Biochemist: The target is a four-helix bundle copper-binding protein from Pseudomonadota. How does a binder grip helices that offer cysteine, methionine and alanine side chains, bordered by acidic ones?

Target: MHCLEKGGPHAEPDHIRLLLDCAEICQTSANFMLRGSDLYTLTCEVCAETCEQCGDSCEQFENDPHMQACAQTCRSCADACQAIAEEAGVE

Starting binder: HISKRKKIKEVLKAFNPARASIIPAIFESLQDFKKEVKKKAEKDDDDSDKVKEAENFIDRVEKELERIKKQNKEFKKKLDELEKELENQ

The two are predicted to dock like this:
Amino acid sequence: MHCLEKGGPHAEPDHIRLLLDCAEICQTSANFMLRGSDLYTLTCEVCAETCEQCGDSCEQFENDPHMQACAQTCRSCADACQAIAEEAGVE
Amino acid sequence: HISKRKKIKEVLKAFNPARASIIPAIFESLQDFKKEVKKKAEKDDDDSDKVKEAENFIDRVEKELERIKKQNKEFKKKLDELEKELENQ
Repeated sequence: MHCLEKGGPHAEPDHIRLLLDCAEICQTSANFMLRGSDLYTLTCEVCAETCEQCGDSCEQFENDPHMQACAQTCRSCADACQAIAEEAGVE
Repeated sequence: HISKRKKIKEVLKAFNPARASIIPAIFESLQDFKKEVKKKAEKDDDDSDKVKEAENFIDRVEKELERIKKQNKEFKKKLDELEKELENQ
């Protein structure tokens, strides 16, 4: 019955901070990519981890449609960031 | 060259839905936090320092949210420009 009692409160500063961090690193990674900075591979590694943690945090809010949508899109973003970071490492 | 830029465009397109959903998530979480702070402010004076600290946090988050909204508009414009460049090649 653990899944019915998920999560900390919506109001935790740690959750809000994580959402802000995710927005920040995604914006930074995008700026590097648009600018042609080779350092985007490093920022995308952080972005993938941050988006995954953000998705996990949002998923705790089972009856909140906005948080569930955020979880889904953050996981998609994390997958995209991981793929491009791994590709740069091979090359 | 062109192949690398096409891959970058695909990644940037994934960022757009994530950024669009993060903004309302922050707003909603902040609204809930405001409710919690208001409940604590109805208690006695012993919690006044914590209430003020929480109100400062709220102010910072509201300013950051406005900044994120502006950045999101600029991001979408730049992505549209990149898509046009790749179509013209």

Structural biologist: This miniprotein lays its first helix along them, with support from its second. All the structures and effects here are computed, not measured. Each variant is compared with the template, the best design so far.

Biochemist: Does Ala18→Leu/Ala25→Ile loosen the binder's hold?

Structural biologist: Yes, the predicted hold is weaker. In the first helix, Leu18 adds target Cys74 to its neighbours Thr73 and Cys77, while Ile25 loses target Leu19. Binder Ile22 also loses contacts, so the added bulk may disturb the helix's seating.

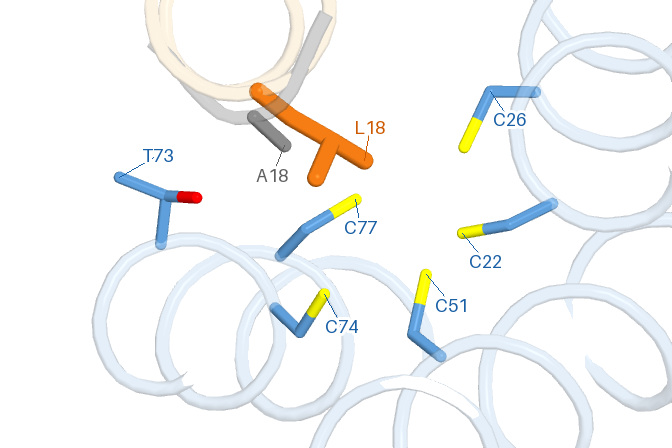
Ala18→Leu near target Thr73, Cys74 and Cys77, with the old side chain gray, the new orange and target residues blue. Each close-up shows one of several predicted models, with close polar atoms joined by dashes; a bond that most other predictions lack is treated as absent in the text.

Biochemist: Predict the effect of Ala18→Ser on complex formation.

Structural biologist: It should be about unchanged. Serine, small but more polar, keeps target Thr73 and gives up Cys77, apparently at little cost.

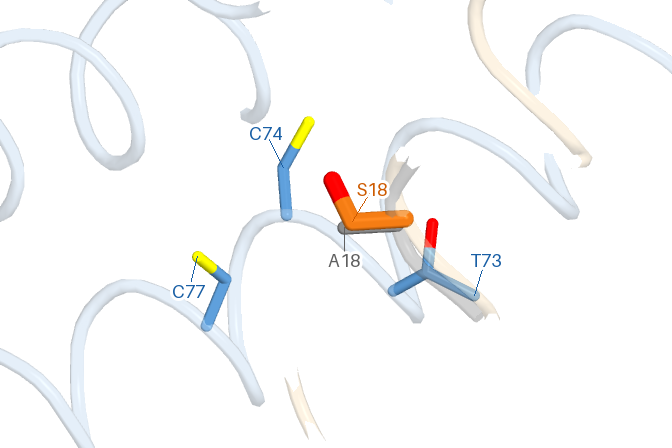
Ala18→Ser beside target Thr73, Cys74 and Cys77.

Biochemist: Is Ser21→Ala/Ser29→Glu likely to hurt the interaction?

Structural biologist: No, it probably stays the same. Ala21 cannot keep serine's hydrogen bond to target Thr73, while the longer Glu29 reaches beyond target Ile16 to His15, Phe61 and Met67. These changes may cancel, or neither may matter much.

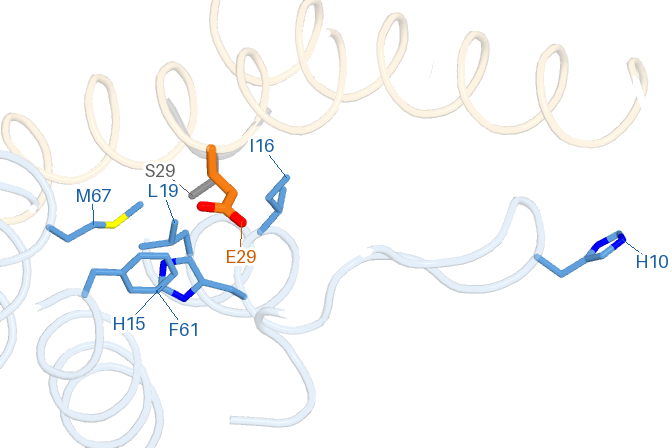
Ser29→Glu among target His15, Ile16, Phe61 and Met67.

Biochemist: Does Phe33→Gly weaken the hold?

Structural biologist: Yes, in the prediction it does. The ring covers target Ala11, Pro13 and Ile16, whereas glycine only grazes Ala11. Lost nonpolar contact is a likely cause, and glycine also tends to destabilise helices.

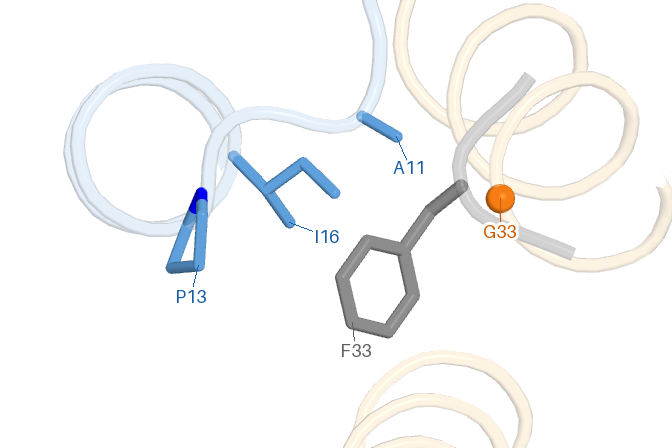
Phe33→Gly opposite target Ala11, Pro13 and Ile16.

Biochemist: What do you predict for Ser29→Thr?

Structural biologist: Complex formation is predicted to be favoured. Threonine retains target Ile16 and adds Glu12 and His15, and binder Leu30 now meets Ile16 too. The extra methyl group plausibly snugs up this end of the interface. This variant becomes the template.

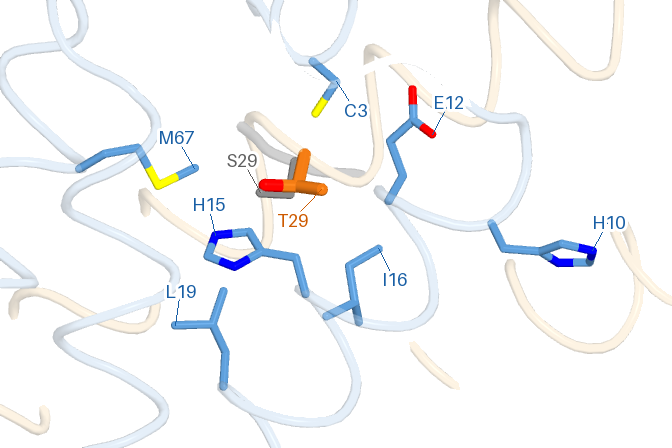
Ser29→Thr near target Glu12, His15 and Ile16.

Biochemist: Would Asp32→Lys/Phe75→Leu harm the interaction?

Structural biologist: No, it should help, and both substitutions are carried forward. Asp32 only brushes target Glu12, and Lys32 lightly brushes Glu12, Phe61 and Asp64, so positive charge may suit these acidic surroundings. In the second helix, Leu75 meets target Ala30 as phenylalanine does. Neither substitution can be credited alone.

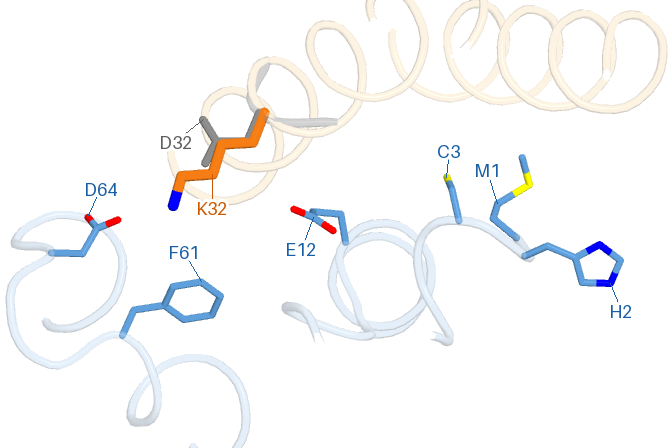
Asp32→Lys near target Glu12, Phe61 and Asp64.

Biochemist: Does Ser21→Asp/Ala25→Asn reduce the hold?

Structural biologist: Yes, the modelled hold is far weaker. Asp21 preserves the hydrogen bond to target Thr73, and Asn25 adds one to target His15. But both press polar groups against target Cys70, with Asn25 also against Leu19 and Met67, and shedding water there is probably costly. Binder Arg19 and Ile22 lose contacts as well.

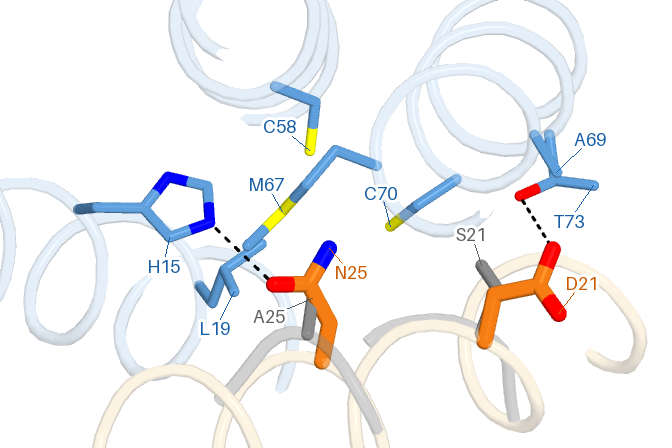
Ser21→Asp/Ala25→Asn with target His15, Leu19, Met67, Cys70 and Thr73.

Biochemist: How should Phe33→Tyr affect complex formation?

Structural biologist: Little change is predicted. Both rings rest against target Glu12 and Pro13, and the hydroxyl finds no new partner.

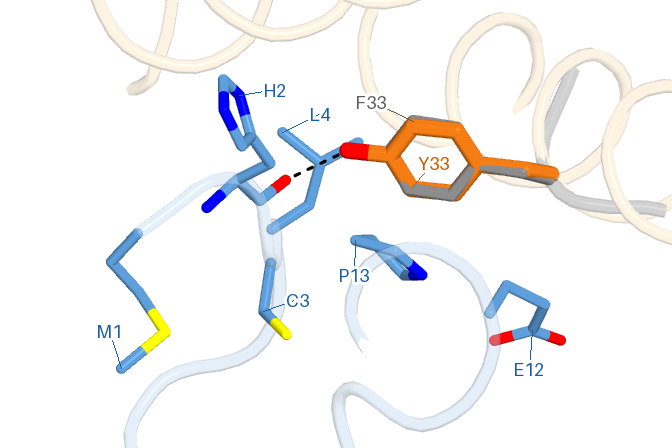
Phe33→Tyr beside target Glu12 and Pro13.

Biochemist: Is Ala25→Phe/Leu30→Ser likely to damage the interaction?

Structural biologist: Yes, severely, by the prediction. Phe25 gains target His66 and Ala69 but leaves Leu19, while Ser30 nearly lets go of target Ile16. Binder Pro17 and Ile22 lose contacts too. The ring may wedge the helix outward, though losing leucine could also be responsible.

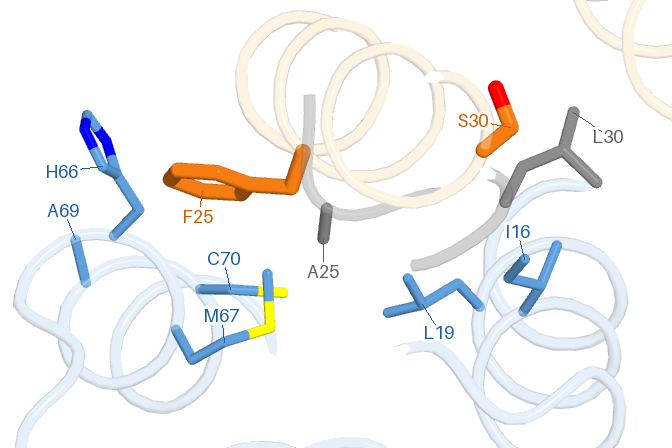
Ala25→Phe/Leu30→Ser with target Ile16, Leu19, His66, Met67, Ala69 and Cys70.

Biochemist: Does Phe57→Trp loosen the grip?

Structural biologist: No, the computed grip is much the same. From the second helix, either ring covers target Pro13 and Ile16. Tryptophan also reaches target Met1, without evident benefit.

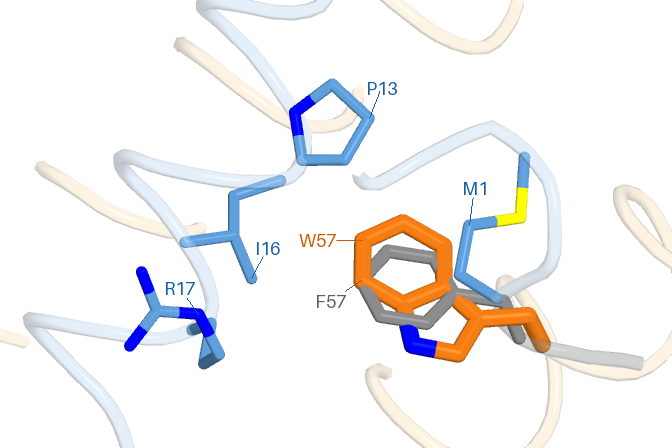
Phe57→Trp near target Met1, Pro13 and Ile16.

Biochemist: Predict the outcome of Phe15→Leu/Glu36→Gln.

Structural biologist: Complex formation should be roughly unaffected. Leu15 keeps target Cys26, Ala30 and Cys77 but loses Ser29, Met33, Cys47 and Cys81. Gln36 replaces a like-charge approach to target Glu12 with a hydrogen bond. The pair alone cannot show whether these effects offset each other.

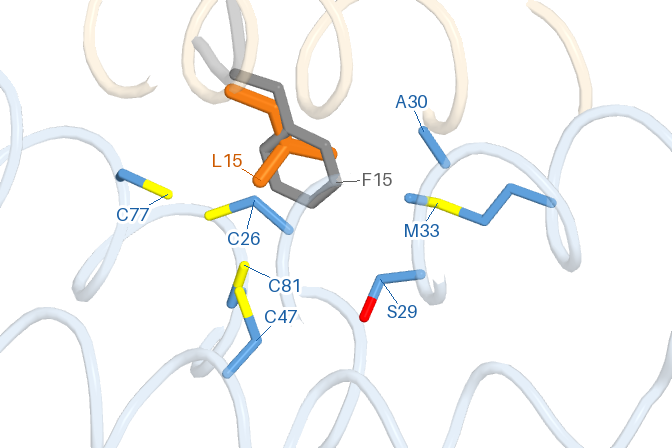
Phe15→Leu among target Cys26, Ala30, Met33, Cys77 and Cys81.

Biochemist: Is Leu12→Asn likely to hurt?

Structural biologist: No, the interaction probably stays about the same. Leucine touches target Ala30, Met33 and Leu34, whereas asparagine has no lasting contact. New contacts may compensate: binder Ile2 meets target Tyr40 and Ile84, and binder Lys6 forms a salt bridge with target Glu87.

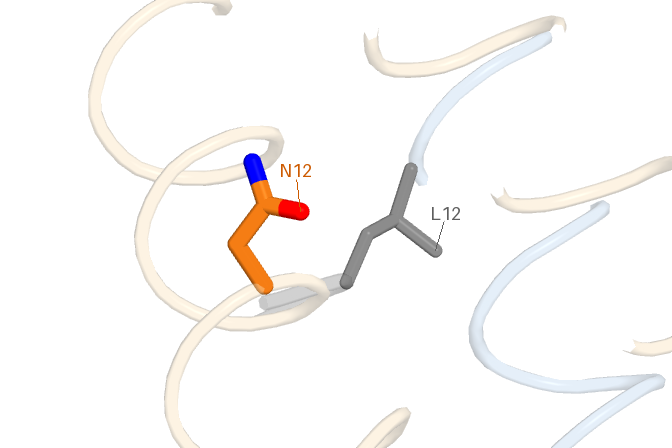
Leu12→Asn, with the old binder laid onto the new pose and no target residue close enough to draw.

Biochemist: Does Glu36→Ala/Phe57→Pro reduce the hold?

Structural biologist: Yes, a weaker hold is predicted. Ala36 removes the like charge near target Glu12, and binder Lys32 pairs with target Asp64, but Pro57 abandons target Pro13 and Ile16. Proline also disrupts helices, making it the likelier cause, though it is not tested alone.

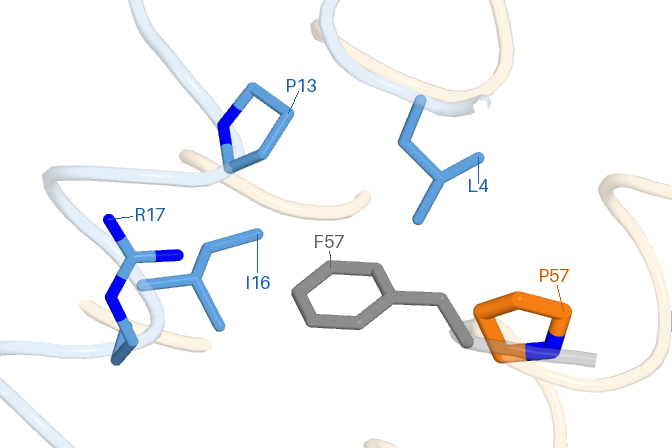
Phe57→Pro opposite target Pro13 and Ile16.

Biochemist: What is the forecast for Glu36→Gln alone?

Structural biologist: No real change in predicted complex formation. The amide again hydrogen-bonds to target Glu12 in place of a repelling carboxylate, perhaps too near solvent to matter. That suggests the earlier Phe15→Leu is itself tolerated, rather than rescued by glutamine.

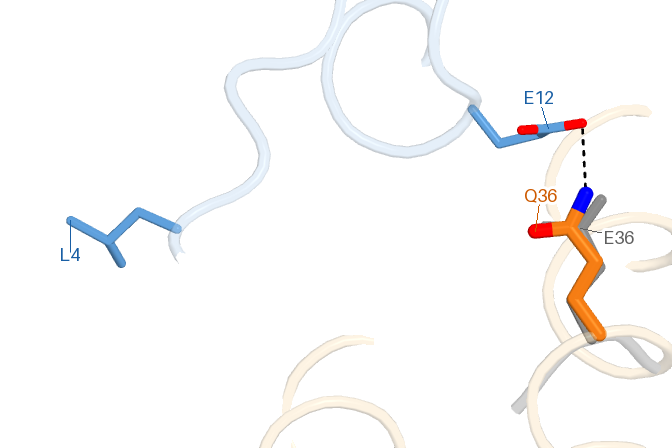
Glu36→Gln near target Leu4 and Glu12.

Biochemist: Would Pro17→Lys/Ile22→Leu/Glu64→Asp hurt the interaction?

Structural biologist: No, it is expected to help, and this becomes the template. Leu22 keeps target Leu19, Cys22 and Ala23 and trades Cys74 for Cys70. Lys17 and Asp64 draw back from target Thr73 and Leu20, respectively, while binder Arg67 gains a salt bridge to target Glu24. Lysine and leucine suit helices better than the residues they replace, which may contribute, but no substitution is isolated.

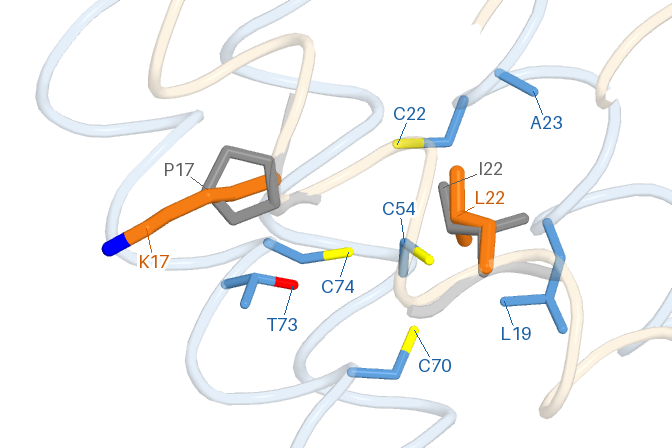
Pro17→Lys/Ile22→Leu with target Leu19, Cys22, Ala23, Cys70, Thr73 and Cys74.

Biochemist: Does Val11→Leu/Leu22→Ile/Ala25→Tyr weaken the hold?

Structural biologist: Yes, the predicted hold drops sharply. Leu11 adds target Ala80 and Cys81, but Ile22 loses target Ala23 and Cys70. Tyr25 hydrogen-bonds to the backbone of target His66, while binder Ser21 parts from target Thr73. Every variant that enlarges Ala25 fares worse, suggesting limited room, although each carries other substitutions.

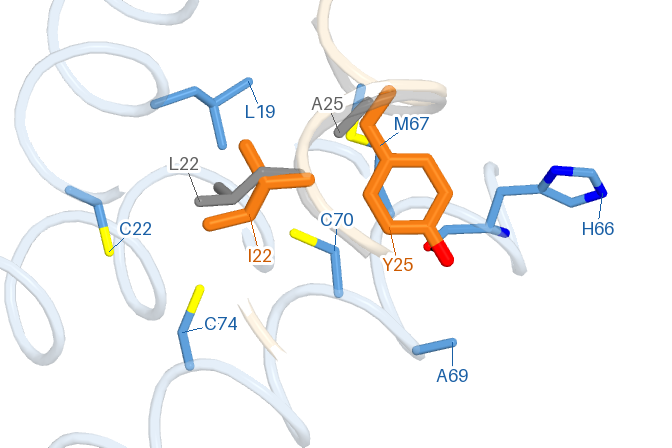
Leu22→Ile/Ala25→Tyr with target Leu19, Cys22, His66, Met67 and Cys70.

Biochemist: What does Arg19→Gln do to complex formation?

Structural biologist: It is predicted to leave it about the same. Glutamine keeps the hydrogen bond to target Gln27 but gives up arginine's bond to the target's Ala23 backbone and its contact with Cys26. The contacts do not explain why those losses cost so little.

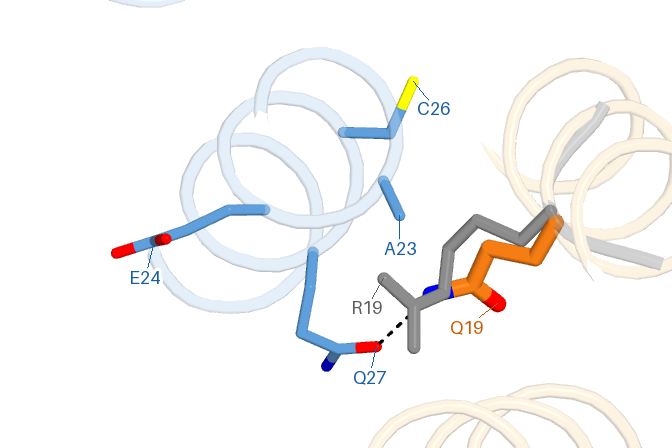
Arg19→Gln near target Ala23, Cys26 and Gln27.

Biochemist: Which design comes out best overall?

Structural biologist: The one carrying Pro17→Lys/Ile22→Leu/Ser29→Thr/Asp32→Lys/Glu64→Asp/Phe75→Leu. It is predicted to bind far better than the starting design, with a confidently modelled interface.

Final binder: HISKRKKIKEVLKAFNKARASLIPAIFETLQKFKKEVKKKAEKDDDDSDKVKEAENFIDRVEKDLERIKKQNKELKKKLDELEKELENQ

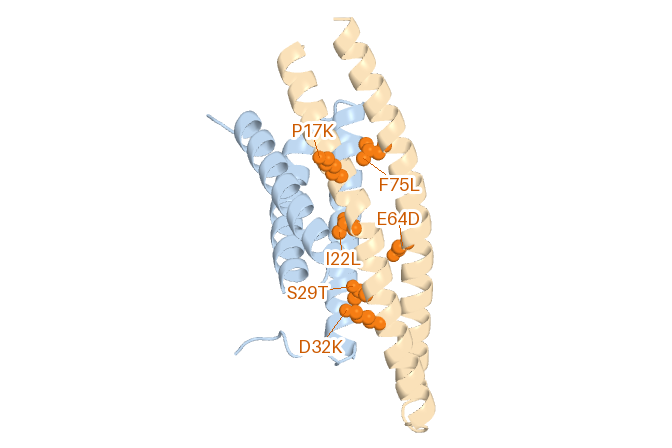
The final complex, with the target pale blue, the binder pale orange and side chains that differ from the start as orange spheres.

Biochemist: So what does this target want from a binder?

Structural biologist: The predictions favour a closely seated helix. Binder positions 15 and 22 present nonpolar side chains to the cysteine-rich surface, with phenylalanine or leucine at 15 and leucine at 22 in the best design. Between these and the target's Ile16 patch, alanine at 25 fits against target Met67 and Cys70, and position 18 accepts alanine or serine. Threonine is favoured at 29, while Leu30 and aromatic rings at 33 and 57 cover target Pro13 and Ile16. Lysine at 32, near the acidic rim, belongs to a favoured pair.

The changes to avoid appear to be larger side chains at 25, polar substitutions at 21 and 25 together, and replacing the rings at 33 or 57 with glycine or proline. An added hydrogen bond brings no predicted gain here, and seems not to make up for a poorer fit.